# Tuning an antibody against Expansin-A21

The starting design is an antibody Fv that sits mainly by its heavy chain on the expansin-like EG45 domain of Expansin-A21, from Arabidopsis thaliana. All structures and outcomes here are computed predictions, untested at the bench.

Target: EGACGYGDLNKHGYGLATAALSTALFNSGASCGACYEIMCSPNPQGCLSGSIKITATDLCPPGSAWCYLPNKHFDLSLPMFIKIAQVKAKMVPVRYRRVPCAKTGG

Starting design: VH: QVQLVQSGAEVKKPGASVKVSCKASGYTFTDYIMNWVRQATGQGLEWMGWIVPDHGEIGYAQKFQGRVTMTRNTSISTAYMELSSLRSEDTAVYYCARQGGRASSYEFEYWGQGTTVTVSS VL: QSVLTQPPSVSAAPGQKVTISCSGSSSNIGGSNVSWYQQLPGTAPKLLIYDNNRRASGIPDRFSGSKSGTSATLGITGLQTGDEADYYCGTYDYKTDTPGVFGGGTKLTVL

In silico complex, binder last:
């Protein structure tokens, strides 16, 4: 189920366009269900053009390499990561902003 | 249902090449990384490399660098693995395997049925 | 020589429990999530466990996984004759950038 308690993401309309947020972004669960637009920037090496929209659905706990405080990190689903970055890059700098959610399917 | 259906068994002579296909269905082909893994008779699993169907990025195991080529045709949801300069040691079952969809997810979630390649004189 | 070390075989009677160990290093098991695969005779591998301890879809709860330090363990309770198979651990190794680092496999015999 994940730290937001959503269980089956398809039944809640989230699909695969999701991310786990580091502690610095998770805000003790207040970020659950928030939507973000994310793009790879400013690193042209390893970046692809364009942006993705994702819903925050989980916590990336501090035990993960990049999710310690004070790091602001999005742990993207692979389908979303490969839209904005080469896999070989492993991790890319991103710009992000809160956006209205475009919920579909129900 | 996610399915990965591979091409049929092949018998090859040393020095030849083989190209194995893996047709995907039941999911969006361009959303997931495809891996190739082989298994010689009575042996363990050996990772060969991956391809990102969406934009064609590849990563090959060092052992196969220079002999392996991984490609795809997104219009028919099919991945390919070609191994050249075949040797008897390349006799194995070759599998395609779809990687899981989470970032930092490296499990191989769905596997093809396998393609037996026999290299003999 | 497999990067990850597993016992070559284990055995137990139906209804009993076995554990299968998988030993690696800080660059693989110590830094990455572990998965487990079952390979029944003559078939492709099948994912059992991912993210160290999460069961794949359709896998009964008598299969379990855990990880501590650079080692991982697959547990199987209520053994059935249909569990007779080869079992592989797998993980990512960040030093070699290898997403499919596998153990050598463990043959489970149910007697």
């Amino acid at each position: 189920e994940g730290a937001c308690g959503y269980g089956d993401l398809n039944k809640h309309g989230y699909g695969l366009a999701t991310a786990a947020l580091s502690t610095a972004l998770f805000n003790s669960g207040a970020s659950c269900g928030a939507c973000y637009e994310i793009m790879c920037s400013p690193n042209p090496q390893g970046c692809l053009s364009g942006s993705i929209k994702i819903t925050a659905t989980d916590l990336c706990p501090p035990g993960s390499a990049w999710c310690y405080l004070p790091n602001k990190h999005f742990d993207l689903s692979l389908p979303m990561f490969i839209k904005i970055a080469q896999v070989k890059a492993k991790m890319v700098p991103v710009r992000y902003r809160r956006v209205p959610c475009a919920k579909t399917g129900g | 249902q996610v399915q990965l259906v591979q091409s049929g068994a092949e018998v090859k002579k040393p020095g030849a090449s083989v190209k194995v296909s893996c047709k995907a269905s039941g999911y969006t082909f361009t959303d997931y990384i495809m891996n190739w893994v082989r298994q010689a008779t009575g042996q363990g699993l050996e990772w060969m490399g991956w391809i990102v169907p969406d934009h064609g990025e590849i990563g090959y195991a060092q052992k196969f660098q220079g002999r392996v080529t991984m490609t795809r045709n997104t219009s028919i949801s099919t991945a390919y693995m070609e191994l050249s300069s075949l040797r008897s040691e390349d006799t194995a079952v070759y599998y395609c395997a779809r990687q899981g969809g989470r970032a930092s997810s490296y499990e191989f979630e769905y596997w093809g049925q396998g393609t037996t390649v026999t290299v003999s004189s | 020589q497999s990067v990850l070390t597993q016992p070559p075989s284990v055995s137990a009677a139906p209804g009993q429990k076995v554990t299968i160990s998988c030993s690696g290093s800080s660059s693989n098991i110590g830094g990455s999530n572990v998965s487990w695969y079952q390979q029944l005779p003559g078939t492709a591998p099948k994912l059992l466990i991912y993210d160290n301890n999460r069961r794949a879809s359709g896998i009964p709860d008598r299969f379990s996984g855990s990880k501590s330090g650079t080692s991982a363990t697959l547990g199987i309770t209520g053994l059935q004759t249909g569990d007779e198979a080869d079992y592989y651990c797998g993980t990512y190794d960040y030093k070699t950038d290898t997403p499919g680092v596998f153990g050598g496999g463990t043959k489970l015999t149910v007697l």

Numbering runs sequentially along each chain. Heavy-chain loops cover the target from Asp75 to Lys88, while light-chain Asp97 pairs with target Lys90. Each round is compared with the reference, the best design so far.

## Round 1

Q: Heavy-chain Ile33 rests on target Leu78 and Val87, Asp54 pairs with target Lys83, Ile58's backbone hydrogen-bonds to target Lys88, and Gln99 grazes target Leu78. What does I33A/D54E/I58T/Q99R do?

A: Predicted affinity falls sharply, and no reliable pose emerges. Lost hydrophobic cover from Ile33 may contribute, but the mutations cannot be separated.

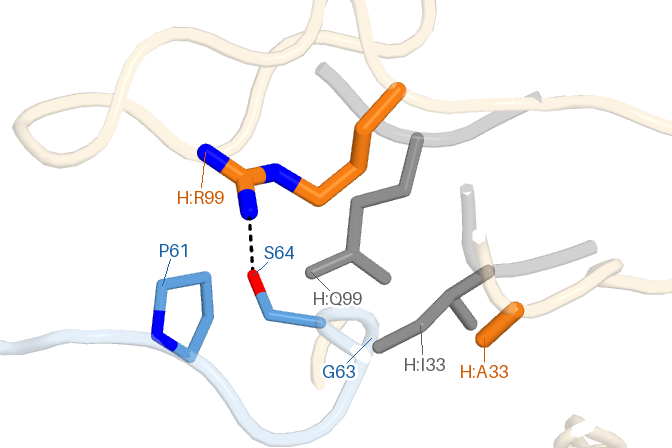
Heavy-chain I33A/Q99R overlaid in the new pose, with old side chains gray, new ones orange, and target Pro61, Gly63 and Ser64 blue. Dashes in these pictures mark polar contacts in a single prediction; the description keeps to bonds found in a majority of the models.

## Round 2

Q: Heavy-chain His55, in CDR-H2, lies against target Leu48. How does H55N fare?

A: It is predicted to improve binding slightly and becomes the reference. Asn55 brushes target Ile82 and the pose shifts, bringing heavy-chain Asp54 against Ile82 and heavy-chain Arg102 against target Asp75. The smaller side chain may let the antibody settle differently.

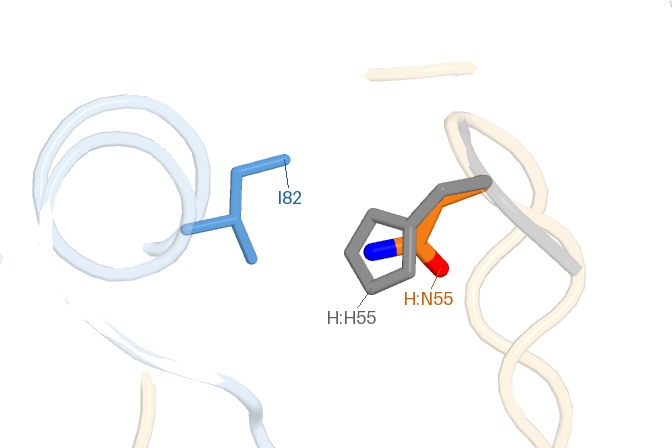
Heavy-chain H55N overlaid in the new pose, with target Ile82.

## Round 3

Q: Heavy-chain Asp31 touches target Leu16 and Pro79, heavy-chain Ala103 meets target Leu76 and Phe81, and light-chain Asp51 touches target Pro61. What about heavy-chain D31W/A103F with light-chain D51A?

A: Predicted affinity falls. Phe103 additionally reaches target Val87 and Lys90, but Ala51 loses contact, and heavy-chain Gly101 loses its backbone hydrogen bond to target Leu78. Extra bulk may displace CDR-H3.

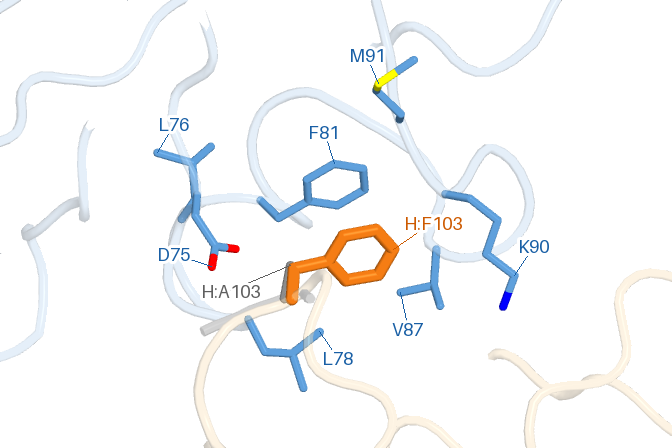
Heavy-chain A103F with target Leu76, Phe81, Val87 and Lys90.

## Round 4

Q: Heavy-chain Asp54 contacts target Ile82, Ile58 skims target Lys88, and Gln99 has no stable partner. What follows from D54Q/I58T/Q99N?

A: The trio is predicted to impair binding. Gln54 retains Ile82, while Thr58 and Asn99 make no lasting contact. Losses elsewhere may matter, including the salt bridge from light-chain Arg54 to target Asp58.

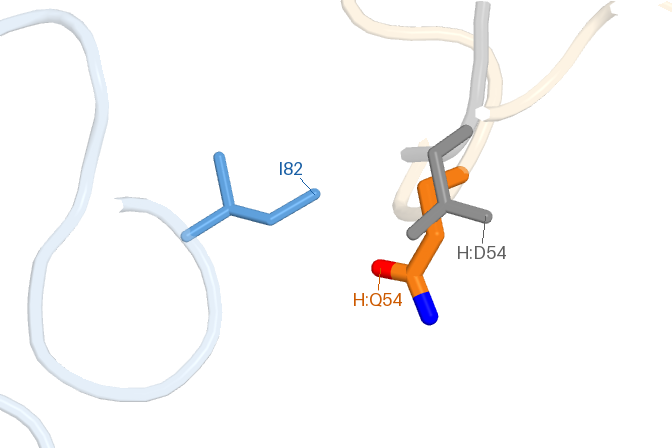
Heavy-chain D54Q beside target Ile82.

## Round 5

Q: Heavy-chain Glu57, in CDR-H2, lies along target Gln86, Val87 and Lys88, hydrogen-bonding to the backbone of the last two. What happens with E57Q?

A: Predicted affinity falls steeply, leaving the placement uncertain. Glutamine keeps the shape but drops the charge, suggesting that this site needs a carboxylate to accept backbone hydrogen bonds beside the positive Lys88.

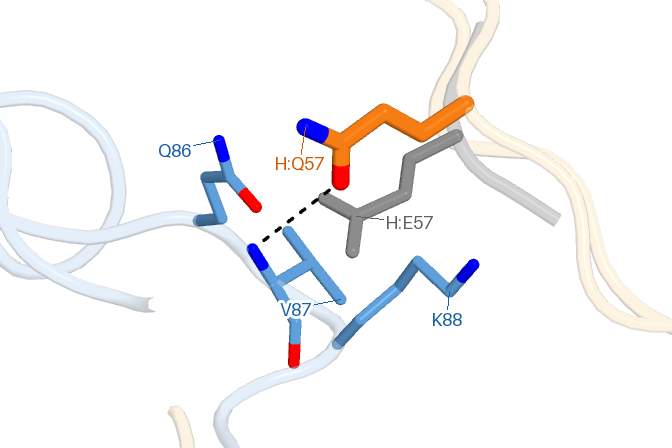
Heavy-chain E57Q with target Gln86, Val87 and Lys88.

## Round 6

Q: Heavy-chain Arg102, in CDR-H3, touches target Leu76 and forms a salt bridge with target Asp75. What does R102K change?

A: Predicted affinity is about level, so the reference stays. Lysine keeps both interactions, suggesting that either positive side chain serves.

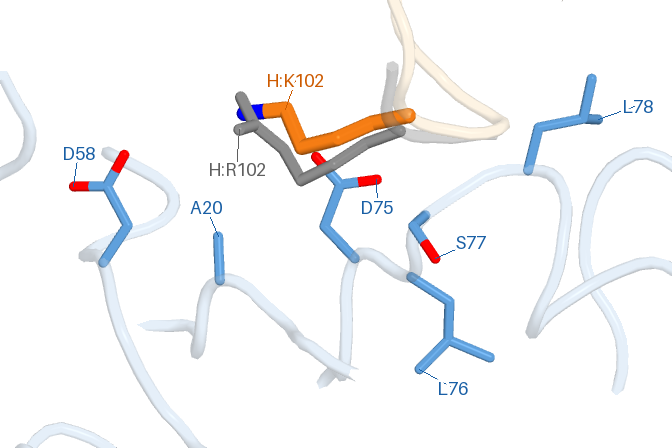
Heavy-chain R102K with target Asp75 and Leu76.

## Round 7

Q: Heavy-chain Tyr32 grazes target Leu78, heavy-chain Arg102 and Ala103 engage target Asp75, Leu76 and Phe81, and light-chain Asp51 meets target Pro61. How does heavy-chain Y32I/R102V/A103Y with light-chain D51E do?

A: It is predicted to impair binding severely, with no dependable pose. Removing the charge facing Asp75 and crowding position 103 are plausible causes.

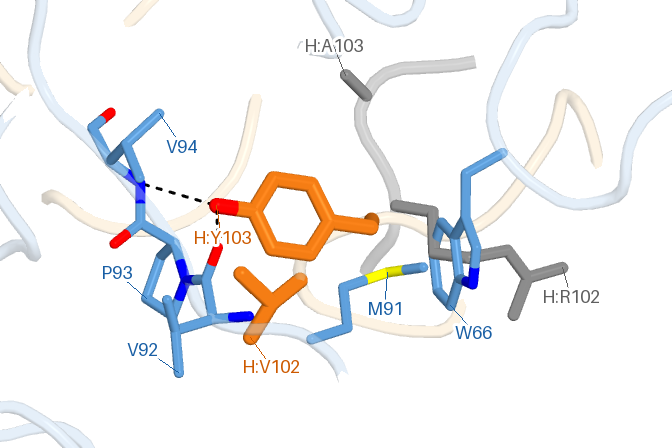
Heavy-chain R102V/A103Y overlaid in the new pose, with target Trp66 and Met91 to Val94.

## Round 8

Q: Heavy-chain Ile33 touches target Leu78, light-chain Gly31 shares a backbone hydrogen bond with target Ala65, and light-chain framework Tyr50 skims target Glu1. What comes of heavy-chain I33K with light-chain G31Y/Y50K?

A: Predicted affinity hardly moves, and the mutations are dropped. Lys33 still meets Leu78, Lys50 has no steady partner, and Tyr31 keeps the bond while leaning on target Ala65 and Trp66. Lost heavy-chain contacts with target Gln86 and Lys88 may offset that gain.

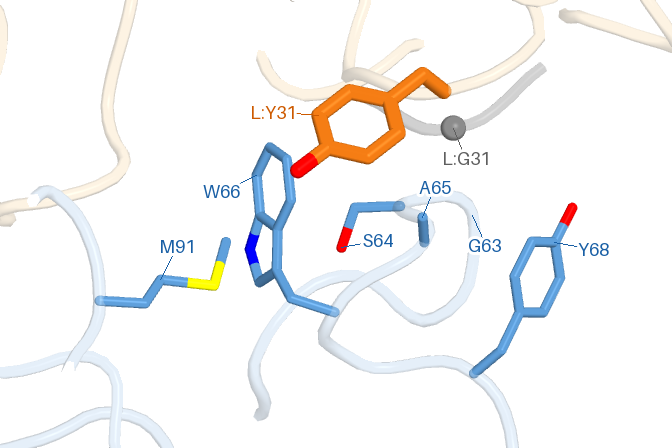
Light-chain G31Y with target Ala65 and Trp66.

## Round 9

Q: Heavy-chain Trp50 and Glu57 both contact target Val87 and Lys88, while light-chain Gly31 and Asp51 meet target Ala65 and Pro61, respectively. What about heavy-chain W50D/E57L with light-chain G31H/D51W?

A: A large fall in predicted affinity follows, without a trustworthy pose. Losing Glu57 could suffice, though removing tryptophan's broad ring may add to the cost.

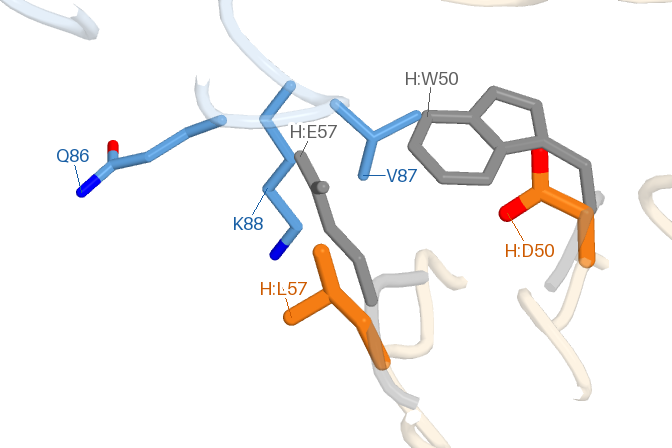
Heavy-chain W50D/E57L with target Gln86, Val87 and Lys88.

## Round 10

Q: Heavy-chain Asp54 touches target Ile82, while heavy-chain Glu57 and light-chain Gly31 bond to the target backbone. What does heavy-chain D54V/E57N with light-chain G31Y do?

A: Predicted affinity falls far, and the contacts are unresolved. G31Y is tolerated in round 8, so suspicion rests on the heavy-chain pair, especially the shorter, neutral Asn57.

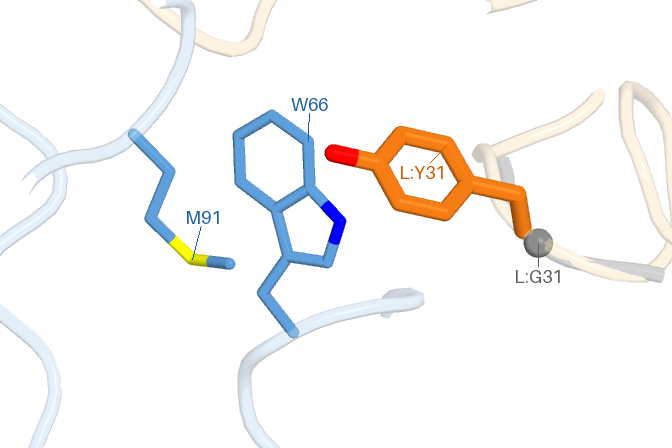
Light-chain G31Y overlaid in the new pose, with target Trp66 and Met91.

## Round 11

Q: Heavy-chain Glu57 both presses against and hydrogen-bonds to target Val87 and Lys88. How does E57I fare alone?

A: It is predicted to impair binding greatly, yielding no convincing pose. Isoleucine's side chain cannot accept hydrogen bonds, and hydrophobic surface is apparently no substitute.

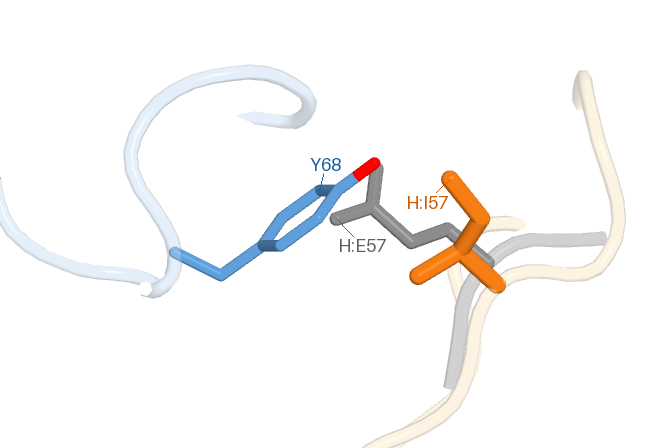
Heavy-chain E57I overlaid in the new pose, with target Tyr68.

## Round 12

Q: Heavy-chain Val52 and Glu57 share target Val87, and light-chain Asn33 brushes target Pro61, Gly63 and Ser64. What follows heavy-chain V52A/E57Y with light-chain N33L?

A: Predicted affinity falls heavily, and the antibody cannot be placed reliably. The missing carboxylate is again the likeliest cause, though it is not isolated here.

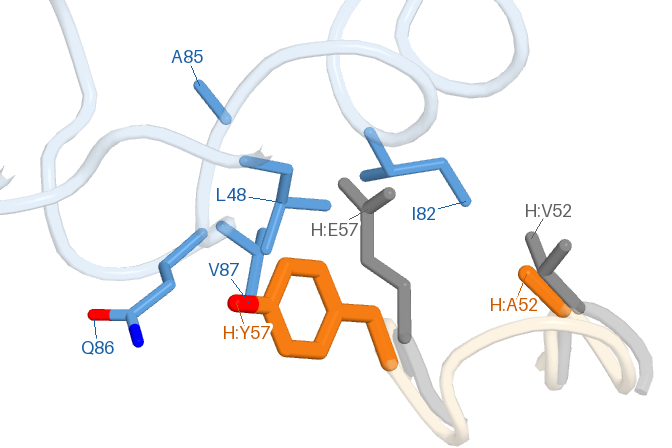
Heavy-chain V52A/E57Y overlaid in the new pose, with target Ile82, Gln86 and Val87.

## Round 13

Q: Light-chain Ser32, in CDR-L1, makes a backbone hydrogen bond with target Gly63. What does S32N do?

A: Predicted binding is essentially unchanged, and the reference stays. Asn32 only grazes Gly63, while light-chain Tyr92 gains contact with target Lys90, perhaps an even trade.

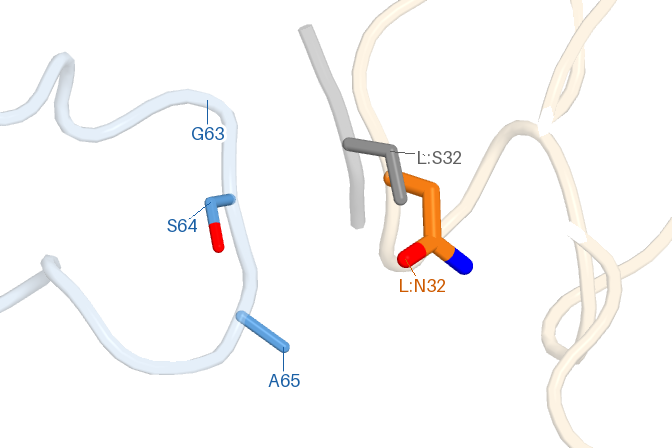
Light-chain S32N with target Gly63, Ser64 and Ala65.

## Round 14

Q: Heavy-chain Glu57 bonds to the target backbone, while heavy-chain Arg102 and light-chain Asp97 pair with target Asp75 and Lys90, respectively. What about heavy-chain E57F/R102I with light-chain D97Q?

A: The set is predicted to impair binding badly, and no pose is credible. Three charged partners disappear together, probably leaving polar target groups unsatisfied.

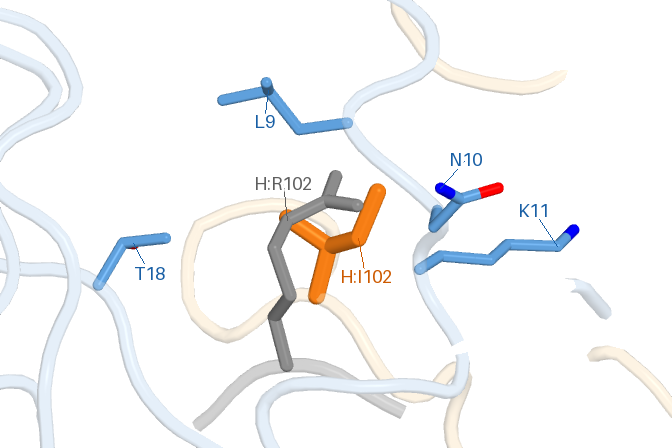
Heavy-chain R102I overlaid in the new pose, with target Leu9, Asn10, Lys11 and Thr18.

## Round 15

Q: Heavy-chain Tyr32 skims target Leu78, while heavy-chain Gln99 and light-chain Pro99, in CDR-L3, lack stable contacts. How does heavy-chain Y32H/Q99N with light-chain P99D fare?

A: Predicted affinity rises, and all three join the reference. Light-chain Asp99 takes over the salt bridge to target Lys90 from Asp97, and light-chain Tyr92 settles against that lysine. His32 and Asn99 gain no contacts, so a better-placed negative charge is the likely, unproven, explanation.

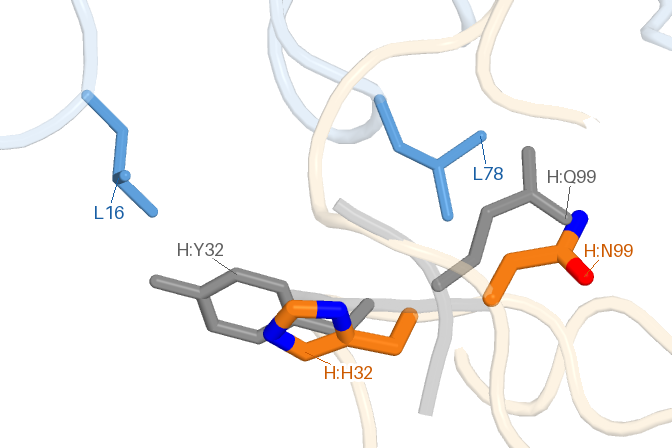
Heavy-chain Y32H/Q99N with target Leu16 and Leu78.

## Round 16

Q: Heavy-chain Asp54 touches target Ile82 and light-chain Gly31 bonds to target Ala65, while heavy-chain Met34 and light-chain Lys95 have no steady target partner. What does heavy-chain M34I/D54Q with light-chain G31R/K95S bring?

A: Predicted affinity rises slightly, making this the reference. Gln54 keeps Ile82, and Arg31 loses the backbone bond, merely brushing target Ala65 and Trp66. New hydrogen bonds from light-chain Asn33 to target Ser64 and light-chain Tyr94 to target Trp66 may explain the gain.

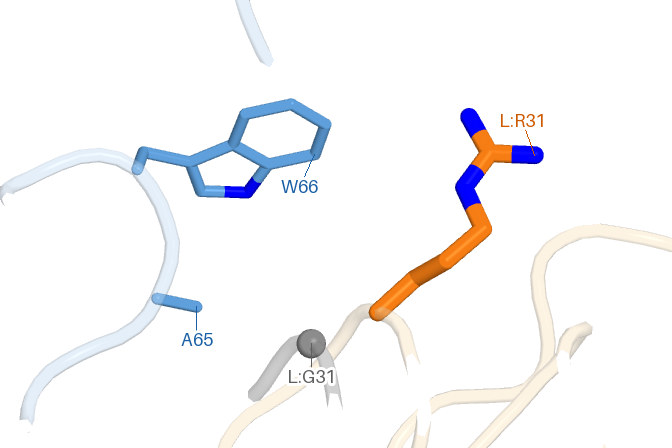
Light-chain G31R with target Ala65 and Trp66.

## What the target wants

The best design comes from round 16 and carries heavy-chain Y32H/M34I/D54Q/H55N/Q99N and light-chain G31R/K95S/P99D. It is predicted to bind far better than the start, with moderate confidence in its interface.

Final design: VH: QVQLVQSGAEVKKPGASVKVSCKASGYTFTDHIINWVRQATGQGLEWMGWIVPQNGEIGYAQKFQGRVTMTRNTSISTAYMELSSLRSEDTAVYYCARNGGRASSYEFEYWGQGTTVTVSS VL: QSVLTQPPSVSAAPGQKVTISCSGSSSNIGRSNVSWYQQLPGTAPKLLIYDNNRRASGIPDRFSGSKSGTSATLGITGLQTGDEADYYCGTYDYSTDTDGVFGGGTKLTVL

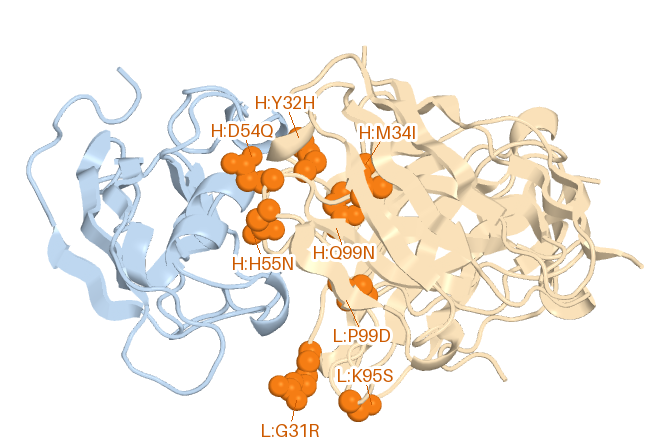
The final complex, with the target pale blue, the binder pale orange and mutated side chains as orange spheres.

Above all, the predictions favor glutamate at heavy-chain 57, facing the backbone of target Val87 and Lys88. Every replacement tried, alone or in combination, sharply lowers predicted affinity. Nearby, heavy-chain Ile33, Trp50 and Val52 supply nonpolar cover for target Leu78, Ile82 and Val87, although lysine also appears tolerated at 33.

In CDR-H3, they favor a positive residue at 102 for target Asp75, flanked by small Gly101 and Ala103, whose backbones bond to target Leu78 and Leu76. On the light chain, they favor an acid at 99 and Tyr92 around target Lys90, with hydrogen-bonding Asn33, Asn52 and Tyr94 along the target loop from Gly63 to Trp66.

They argue against replacing heavy-chain Glu57 and, less firmly because those mutations come only in groups, against hydrophobic residues at heavy-chain 102, aromatics at 103 and threonine at 58.